# Antibody Fv variants against bacterial acyl carrier protein

The starting design was an antibody Fv that sat on a largely helical face of bacterial acyl carrier protein, with all three heavy-chain CDRs and light-chain CDR-L1 and CDR-L3 in contact. All structures and binding outcomes here were computed, and none was measured.

Target: MTENEIRNVVIDEMRNLTPEIDPAEISGDADIREALDFDSMDILNLVTALHKRLGVDIPEADYPKITTVDGAVAYLRERSRAA

Starting design: VH: EVQLVESGGGLVQPGGSLRLSCAASGFDFDNYRMNWVRQAPGKGLEWVGEIDNELFSYTTHYAESVKGRFTISRDDSKNSLYLQMNSLKTEDTAVYYCARTQVVLDSSGDYGVVMSPWGQGTTVTVSS VL: DIVMTQTPLSLSVTPGQPASISCKSSQSLLVGGINFGFNWVLQKPGQSPQRLIYEDSNRFSGVPDRFSGSGSGTDFTLKISRVEAEDVGVYYCMQLLRPTTFGQGTKLEIK

Backbone model:
């Protein structure tokens, strides 16, 4: 998948978790815990949705790498190429 | 092997205080949300509360039955979880378990959230 | 809080016969179309709880295939196709949406 395709998947799944704020409108380097008001359950729901959609396992030790849209895209792109 | 071992249980009078400890080994403790769960004699399981890891600012949540009396803390450098119990009541008599919240990917490719492992439990008896 | 209600609270089964346990949640557990955080656990006599099934139907590794689960948002069922002596204990449903709550437990005995 291209970087833009991965980004669209990430935005779609974040949007499912925050009906009040459009994730496409926040900076790619913004901390989603603050910008989208994501708590630990929201991050877990996001990781679960990304795994089901993209087949990429995100272990709990790697959660700090996906707290921004840009970070999540980079993480998923790297793990997708390794597959 | 992944282990949780509780300690600090004992006999205490109503109105007293007690501090429980849970020692973790065999996994990277600081990556996980941790829980206390209790079981009164002959009764079912009751969640006491939880504490998130540093990524989520160690945020705690408590069952209504213990709010204001119990405090959960952790020391990641010691791989340890704690439960400070104040203003104890006879209804707090129970076996207290610590347990980890974990994301699990099984061999069939399914992705789930579970409470595993559980410690062996430590017994708190609140009695005059 | 999400209330988890189990039926029956006690079950006595002849070895080799099936068993079925129901759990109902007071609110839907669906997140993104899945029963996120729903679990069945077993507490054997004198032991700590152990994991069986998550997201309503997924068996953990090492759980015998005679255990199966199903569910839909609020209504969940655990089935044992042929009860064996080692299956004795108390079965709890639980959910991990905040706050965590447990069903009352179902005690399974061999008659």
């Amino acid at each position: 998948m291209t970087e833009n395709e991965i980004r669209n998947v990430v935005i779609d799944e974040m949007r499912n978790l925050t009906p009040e704020i459009d994730p496409a409108e926040i900076s790619g380097d913004a901390d989603i815990r603050e910008a989208l008001d994501f708590d630990s359950m929201d991050i877990l729901n996001l990781v679960t949705a990304l795994h089901k959609r993209l087949g990429v396992d995100i272990p709990e030790a790697d959660y700090p790498k996906i707290t921004t849209v840009d970070g999540a895209v980079a993480y998923l792109r790297e793990r997708s190429r390794a597959a | 092997e992944v282990q949780l071992v509780e300690s600090g249980g004992g006999l205490v009078q109503p109105g007293g205080s007690l501090r429980l400890s849970c020692a973790a080994s065999g996994f990277d403790f600081d990556n996980y949300r941790m829980n206390w769960v209790r079981q009164a004699p002959g009764k079912g399981l009751e969640w006491v509360g939880e504490i998130d890891n540093e990524l989520f600012s160690y945020t705690t949540h408590y069952a209504e039955s213990v709010k204001g009396r119990f405090t959960i803390s952790r020391d990641d450098s010691k791989n340890s979880l704690y439960l400070q119990m104040n203003s104890l009541k006879t209804e707090d008599t129970a076996v207290y378990y610590c347990a980890r919240t974990q994301v699990v990917l099984d061999s069939s490719g399914d992705y789930g959230v579970v409470m595993s492992p559980w410690g062996q439990g430590t017994t708190v008896t609140v009695s005059s | 809080d999400i209330v988890m209600t189990q039926t029956p609270l006690s079950l006595s089964v002849t070895p080799g016969q099936p068993a079925s346990i129901s759990c109902k949640s007071s609110q839907s557990l669906l997140v993104g179309g899945i029963n996120f955080g729903f679990n069945w656990v077993l507490q054997k006599p004198g032991q700590s709880p152990q994991r069986l099934i998550y997201e309503d139907s997924n068996r953990f590794s090492g759980v015998p295939d005679r255990f199966s689960g199903s569910g839909s948002g609020t209504d969940f069922t655990l089935k044992i196709s042929r009860v064996e002596a080692e299956d004795v204990g108390v079965y709890y449903c639980m959910q991990l949406l905040r706050p965590t709550t447990f069903g009352q437990g179902t005690k399974l005995e061999i008659k």

Residues are numbered sequentially along each chain.

## Trial 1: heavy-chain V113→L

Heavy-chain V113, in CDR-H3, only grazed target L44. Introduced into the binder, V113→L improved predicted affinity and was carried forward. Leucine packed against L44, its extra length probably closing a hydrophobic gap.

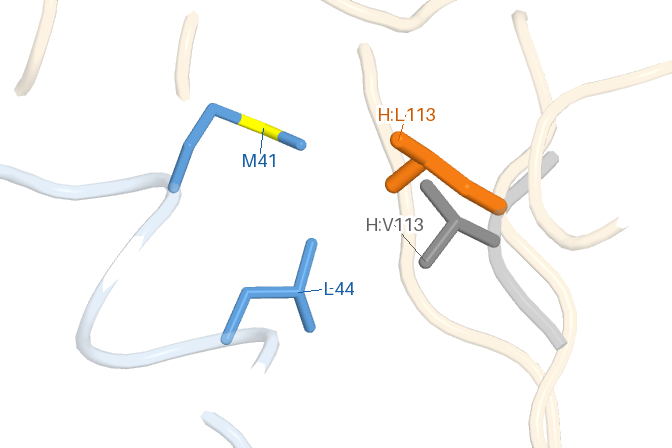
Heavy-chain V113→L beside target M41 and L44, with the old side chain gray, the new one orange and target residues blue. The close-ups each come from a single predicted structure, whose polar contacts are dashed; the discussion ignores those that don't recur across predictions.

## Trial 2: heavy-chain F56→Q + V103→I

Heavy-chain F56 (CDR-H2) lay against target R33, D39, S40 and I43. Heavy-chain V103 (CDR-H3) touched target L44 and E60, with a backbone hydrogen bond to E60. The computed verdict was greatly reduced binding. No reliable pose emerged, and neither change could be blamed alone.

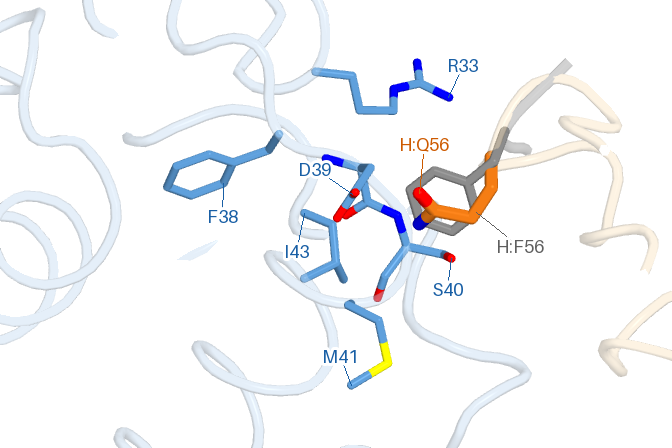
Heavy-chain F56→Q, overlaid on the earlier pose, near target R33, D39, S40 and I43.

## Trial 3: heavy-chain V103→Y

Tyrosine replaced the valine that met target L44 and E60. Predicted binding went down sharply. The complex could not be placed confidently, but the ring was plausibly too bulky for this site.

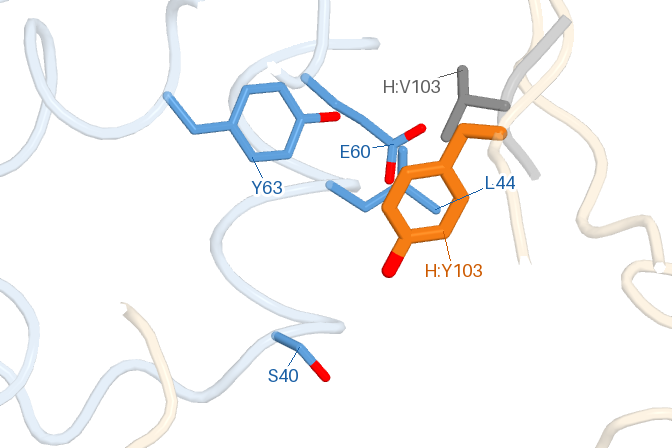
Heavy-chain V103→Y among target S40, L44, E60 and Y63.

## Trial 4: heavy-chain L55→F + light-chain L97→F

Heavy-chain L55 (CDR-H2) rested on target Y63 and P64 and made a backbone hydrogen bond to R33. Light-chain L97 (CDR-L3) brushed target M41. The variant was predicted to bind far less avidly than the best design so far.

Heavy-chain F55 added packing against target R33, I43 and T67, and light-chain F97 settled on target M41. Heavy-chain F56 traded target R33 for Y63, and heavy-chain D110 gained a salt bridge to target K52. The added contacts did not explain the loss, although crowding was possible.

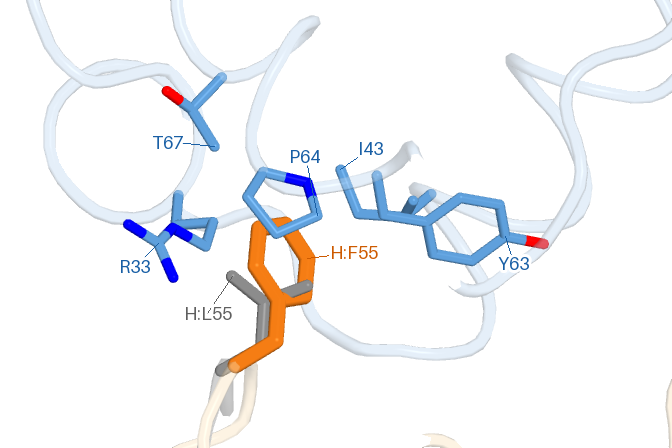
Heavy-chain L55→F with target R33, I43, Y63, P64 and T67.

## Trial 5: heavy-chain F56→S + L105→G

Heavy-chain F56 covered the patch around target I43, while heavy-chain L105 (CDR-H3) leaned on target H51. With both changes, modelled binding weakened greatly. No dependable pose remained, perhaps because too much hydrophobic surface had been removed.

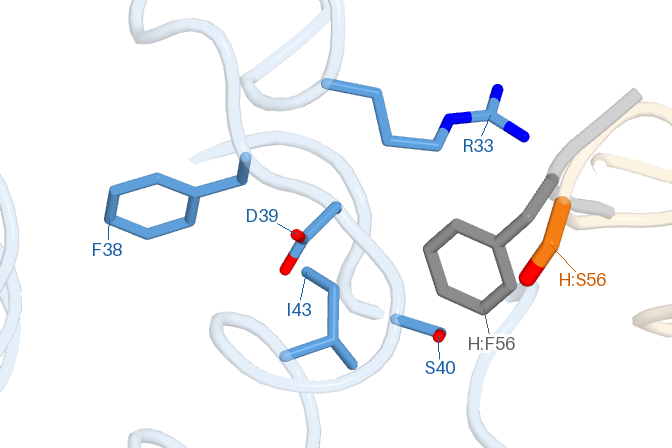
Heavy-chain F56→S, overlaid on the earlier pose, near target R33, D39, S40 and I43.

## Trial 6: heavy-chain F56→I + V103→Y

These changes replaced the ring beside target R33 and I43 and the valine beside target L44 and E60. Once they were made, binding was expected to be far poorer. The pose was uncertain. V103→Y had caused a large drop alone, so the effect of isoleucine remained unknown.

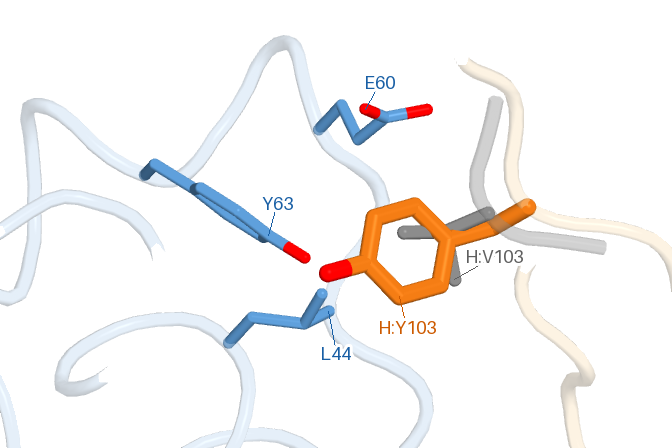
Heavy-chain V103→Y, overlaid on the earlier pose, near target L44, E60 and Y63.

## Trial 7: heavy-chain N31→H + V103→I

Heavy-chain N31 (CDR-H1) touched target A61, and heavy-chain V103 met target L44 and E60. Introduced together, the changes compromised predicted affinity. Histidine kept the A61 contact. Isoleucine also reached target Y63 but lost the backbone hydrogen bond to E60, a possible cause that this pairing could not isolate.

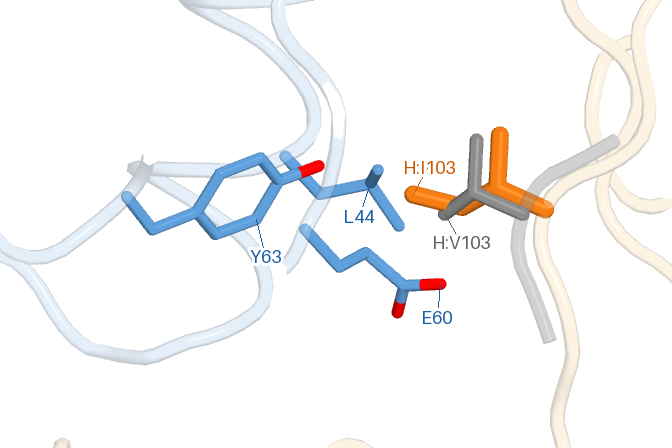
Heavy-chain V103→I with target L44, E60 and Y63.

## Trial 8: heavy-chain N31→Y + Y111→N

Heavy-chain N31 rested on target A61. Heavy-chain Y111 (CDR-H3) lay across target V47, T48 and H51, hydrogen bonding to D57 and the I58 backbone. The computed verdict was reduced binding.

The new tyrosine still touched A61, and heavy-chain L105 gained contact with target D57, but the new asparagine only packed against and hydrogen bonded to T48. It was probably too short to replace both ring and hydroxyl, though neither change was tested alone.

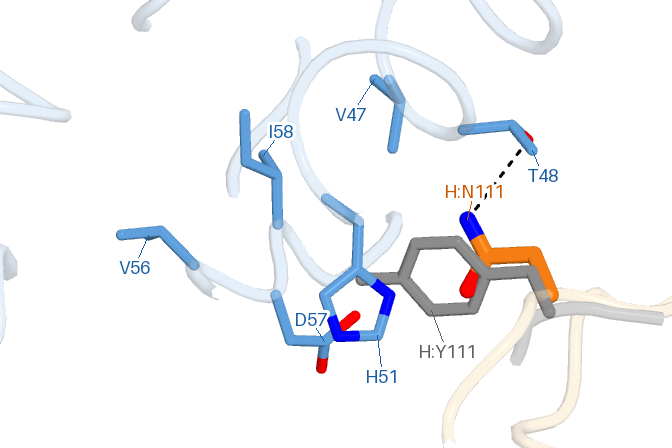
Heavy-chain Y111→N with target V47, T48, H51, D57 and I58.

## Trial 9: heavy-chain L113→I

Heavy-chain L113 sat against target L44. With isoleucine there, predicted binding went down. It touched target M41 as well as L44, so lost contact was no explanation. Branching next to the backbone, shared with valine, may have fitted less well.

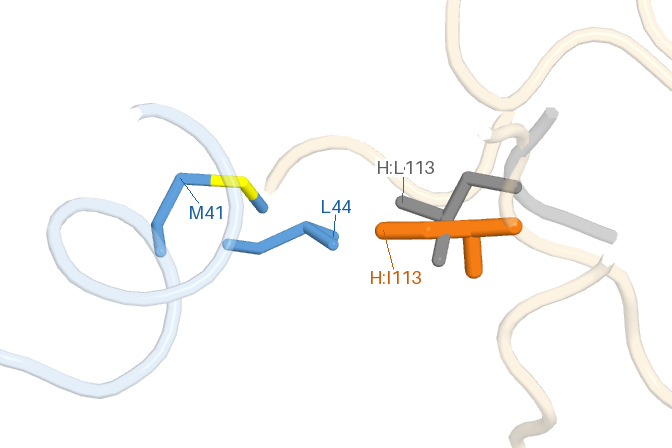
Heavy-chain L113→I beside target M41 and L44.

## Trial 10: heavy-chain D52→R

Heavy-chain D52 (CDR-H2) hydrogen bonded to target S40. The arginine variant was predicted to bind far less avidly than the best design so far. It had no trustworthy pose. A long, positive side chain probably could not replace a compact hydrogen-bond acceptor.

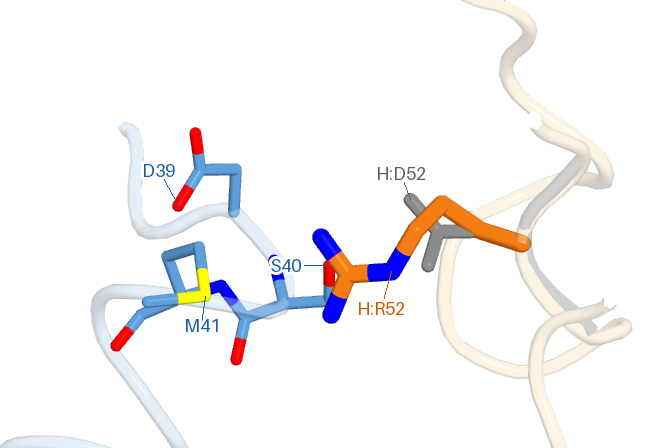
Heavy-chain D52→R, overlaid on the earlier pose, near target D39, S40 and M41.

## Trial 11: heavy-chain L113→V + light-chain F36→Y

Heavy-chain L113 and light-chain F36 (CDR-L1) both contacted target L44. With these changes, modelled binding held about steady, and neither was kept. Valine scarcely reached L44, and tyrosine only skimmed target N45. Given trial 1, tyrosine may have offset the loss of leucine, but the contacts did not show how.

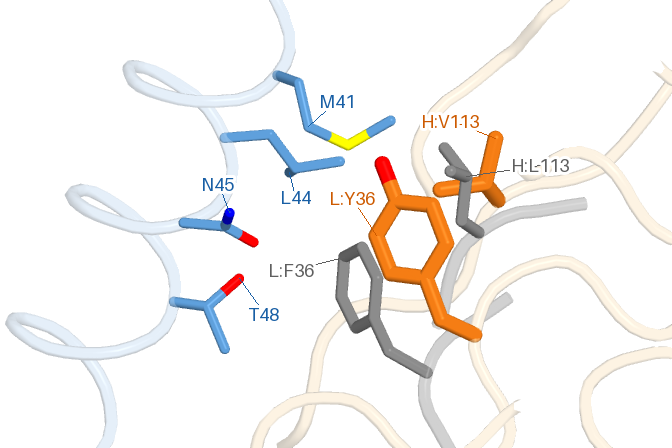
Light-chain F36→Y + heavy-chain L113→V with target M41, L44, N45 and T48.

## Trial 12: heavy-chain N31→V + G109→N

Heavy-chain N31 touched target A61, and heavy-chain G109 (CDR-H3) made a backbone hydrogen bond to target H51. With both changes made, binding was expected to be better, and both were carried forward. Valine packed against target E60 as well as A61, while asparagine preserved the backbone bond. The broader packing may have helped, but credit belonged to the pair.

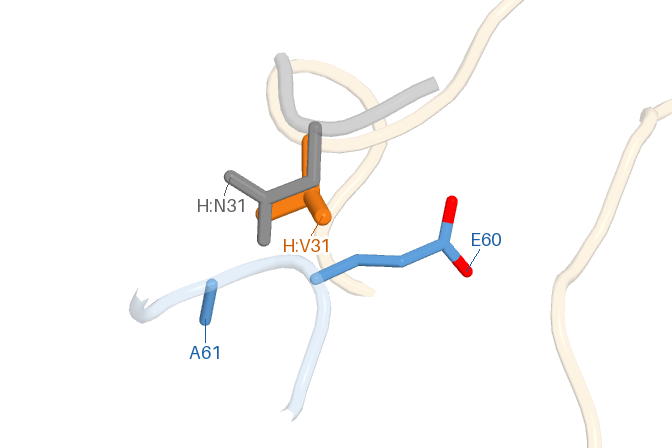
Heavy-chain N31→V beside target E60 and A61.

## Trial 13: light-chain G32→L

Light-chain G32 (CDR-L1) made a backbone hydrogen bond to target K52. Introducing leucine improved predicted affinity, and the change was kept. The bond gave way to packing on target T48 and A49, while heavy-chain D110 formed a salt bridge with K52. Covering more helix surface and pairing those charges may both have contributed.

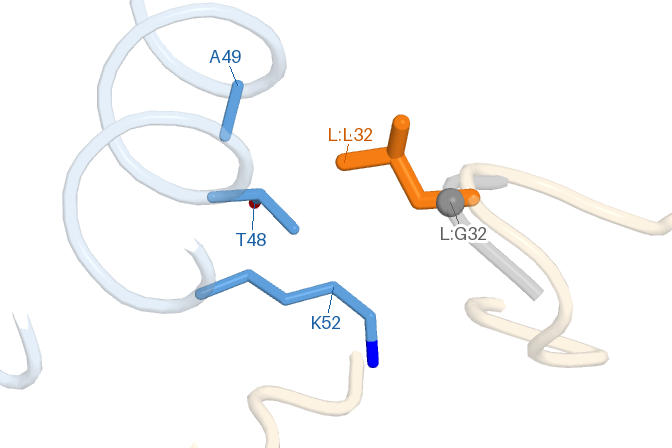
Light-chain G32→L with target T48, A49 and K52.

## Trial 14: heavy-chain T101→I + D110→H

In CDR-H3, heavy-chain T101 grazed target E60, and heavy-chain D110 paired with target K52. The computed verdict was reduced binding. Isoleucine still hardly touched E60, and histidine made no lasting contact. The broken salt bridge seemed the likelier cause.

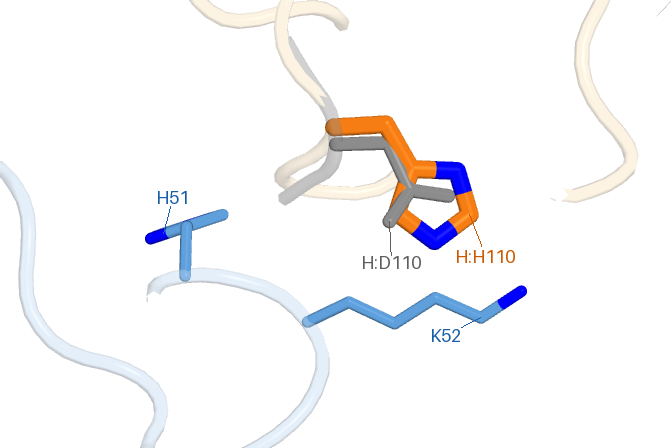
Heavy-chain D110→H near target H51 and K52.

## Trial 15: light-chain I34→S

Light-chain I34 (CDR-L1) by now only brushed target K52. With serine, predicted binding stayed roughly put, and isoleucine was retained. Serine had no persistent contact, suggesting that this position contributed little.

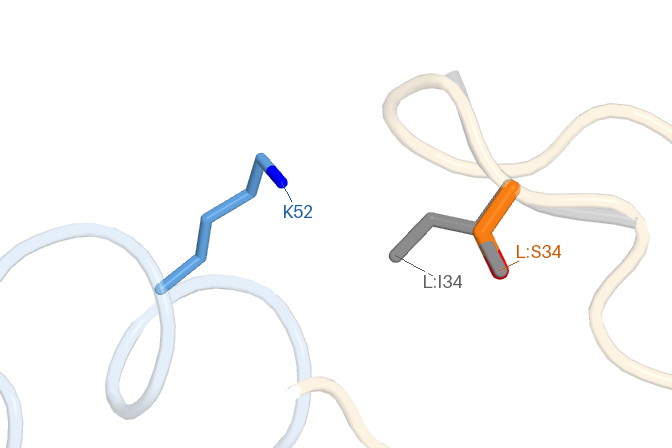
Light-chain I34→S near target K52.

## Trial 16: heavy-chain D52→E

Glutamate replaced the aspartate that hydrogen bonded to target S40. The variant was predicted to bind about as well as the best design so far and was not adopted. The bond survived, presumably because glutamate, unlike arginine, offered the same carboxylate.

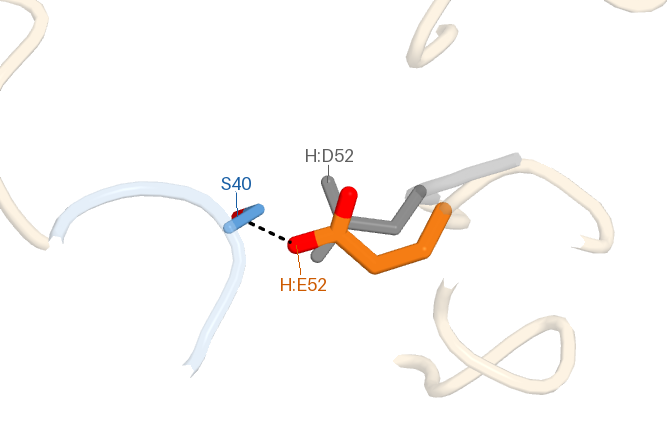
Heavy-chain D52→E beside target S40.

## Trial 17: heavy-chain D110→H

Heavy-chain D110, the salt-bridge partner of target K52, was changed alone. With histidine, modelled binding weakened. Histidine found no stable partner, light-chain F36 lost contact with target T48, and heavy-chain L113 gained contact with target M41. This supported a role for the negative charge and suggested that D110→H could account for trial 14.

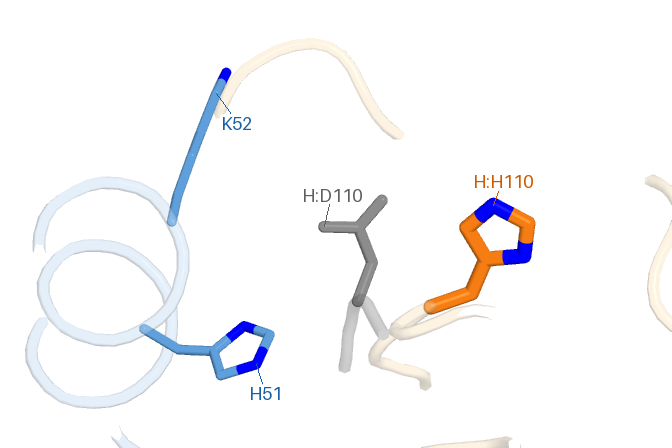
Heavy-chain D110→H with target H51 and K52.

## The best design and what the target wants

The overall best design carried heavy-chain N31→V + G109→N + V113→L and light-chain G32→L. It was predicted to bind far better than the start, with a confidently modelled interface.

Final design: VH: EVQLVESGGGLVQPGGSLRLSCAASGFDFDVYRMNWVRQAPGKGLEWVGEIDNELFSYTTHYAESVKGRFTISRDDSKNSLYLQMNSLKTEDTAVYYCARTQVVLDSSNDYGLVMSPWGQGTTVTVSS VL: DIVMTQTPLSLSVTPGQPASISCKSSQSLLVLGINFGFNWVLQKPGQSPQRLIYEDSNRFSGVPDRFSGSGSGTDFTLKISRVEAEDVGVYYCMQLLRPTTFGQGTKLEIK

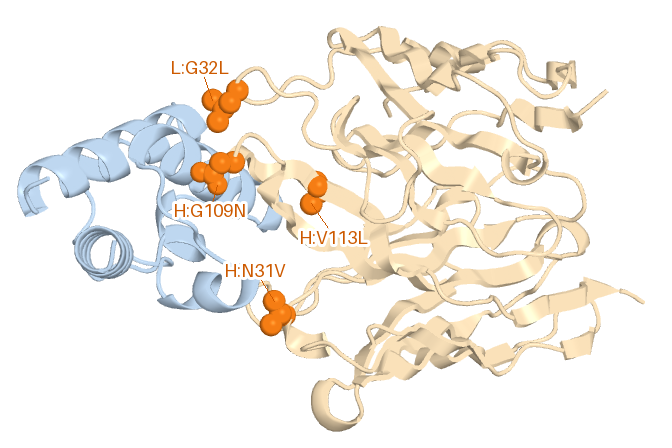
The whole final complex, with the target pale blue, the binder pale orange and side chains that differ from the start as orange spheres.

The predictions favored aliphatic side chains against the target's helices: leucine at heavy-chain 113 for target L44, leucine at light-chain 32 for target T48 and A49, and heavy-chain V31, tested only alongside heavy-chain N109, for target E60 and A61. They also favored either acidic residue at heavy-chain 52 for target S40, and aspartate at heavy-chain 110 for target K52.

Heavy-chain 103 was best as a compact valine. Heavy-chain L55, L105 and the aromatic F56 and Y111 appeared worth keeping, although each was changed only in pairs. Light-chain R98 formed a salt bridge with target D39 but was never varied, while light-chain 34 tolerated serine. On the heavy chain, the predictions argued against tyrosine at 103, arginine at 52, isoleucine at 113 and histidine at 110, and extra contacts alone did not reliably improve modelled binding.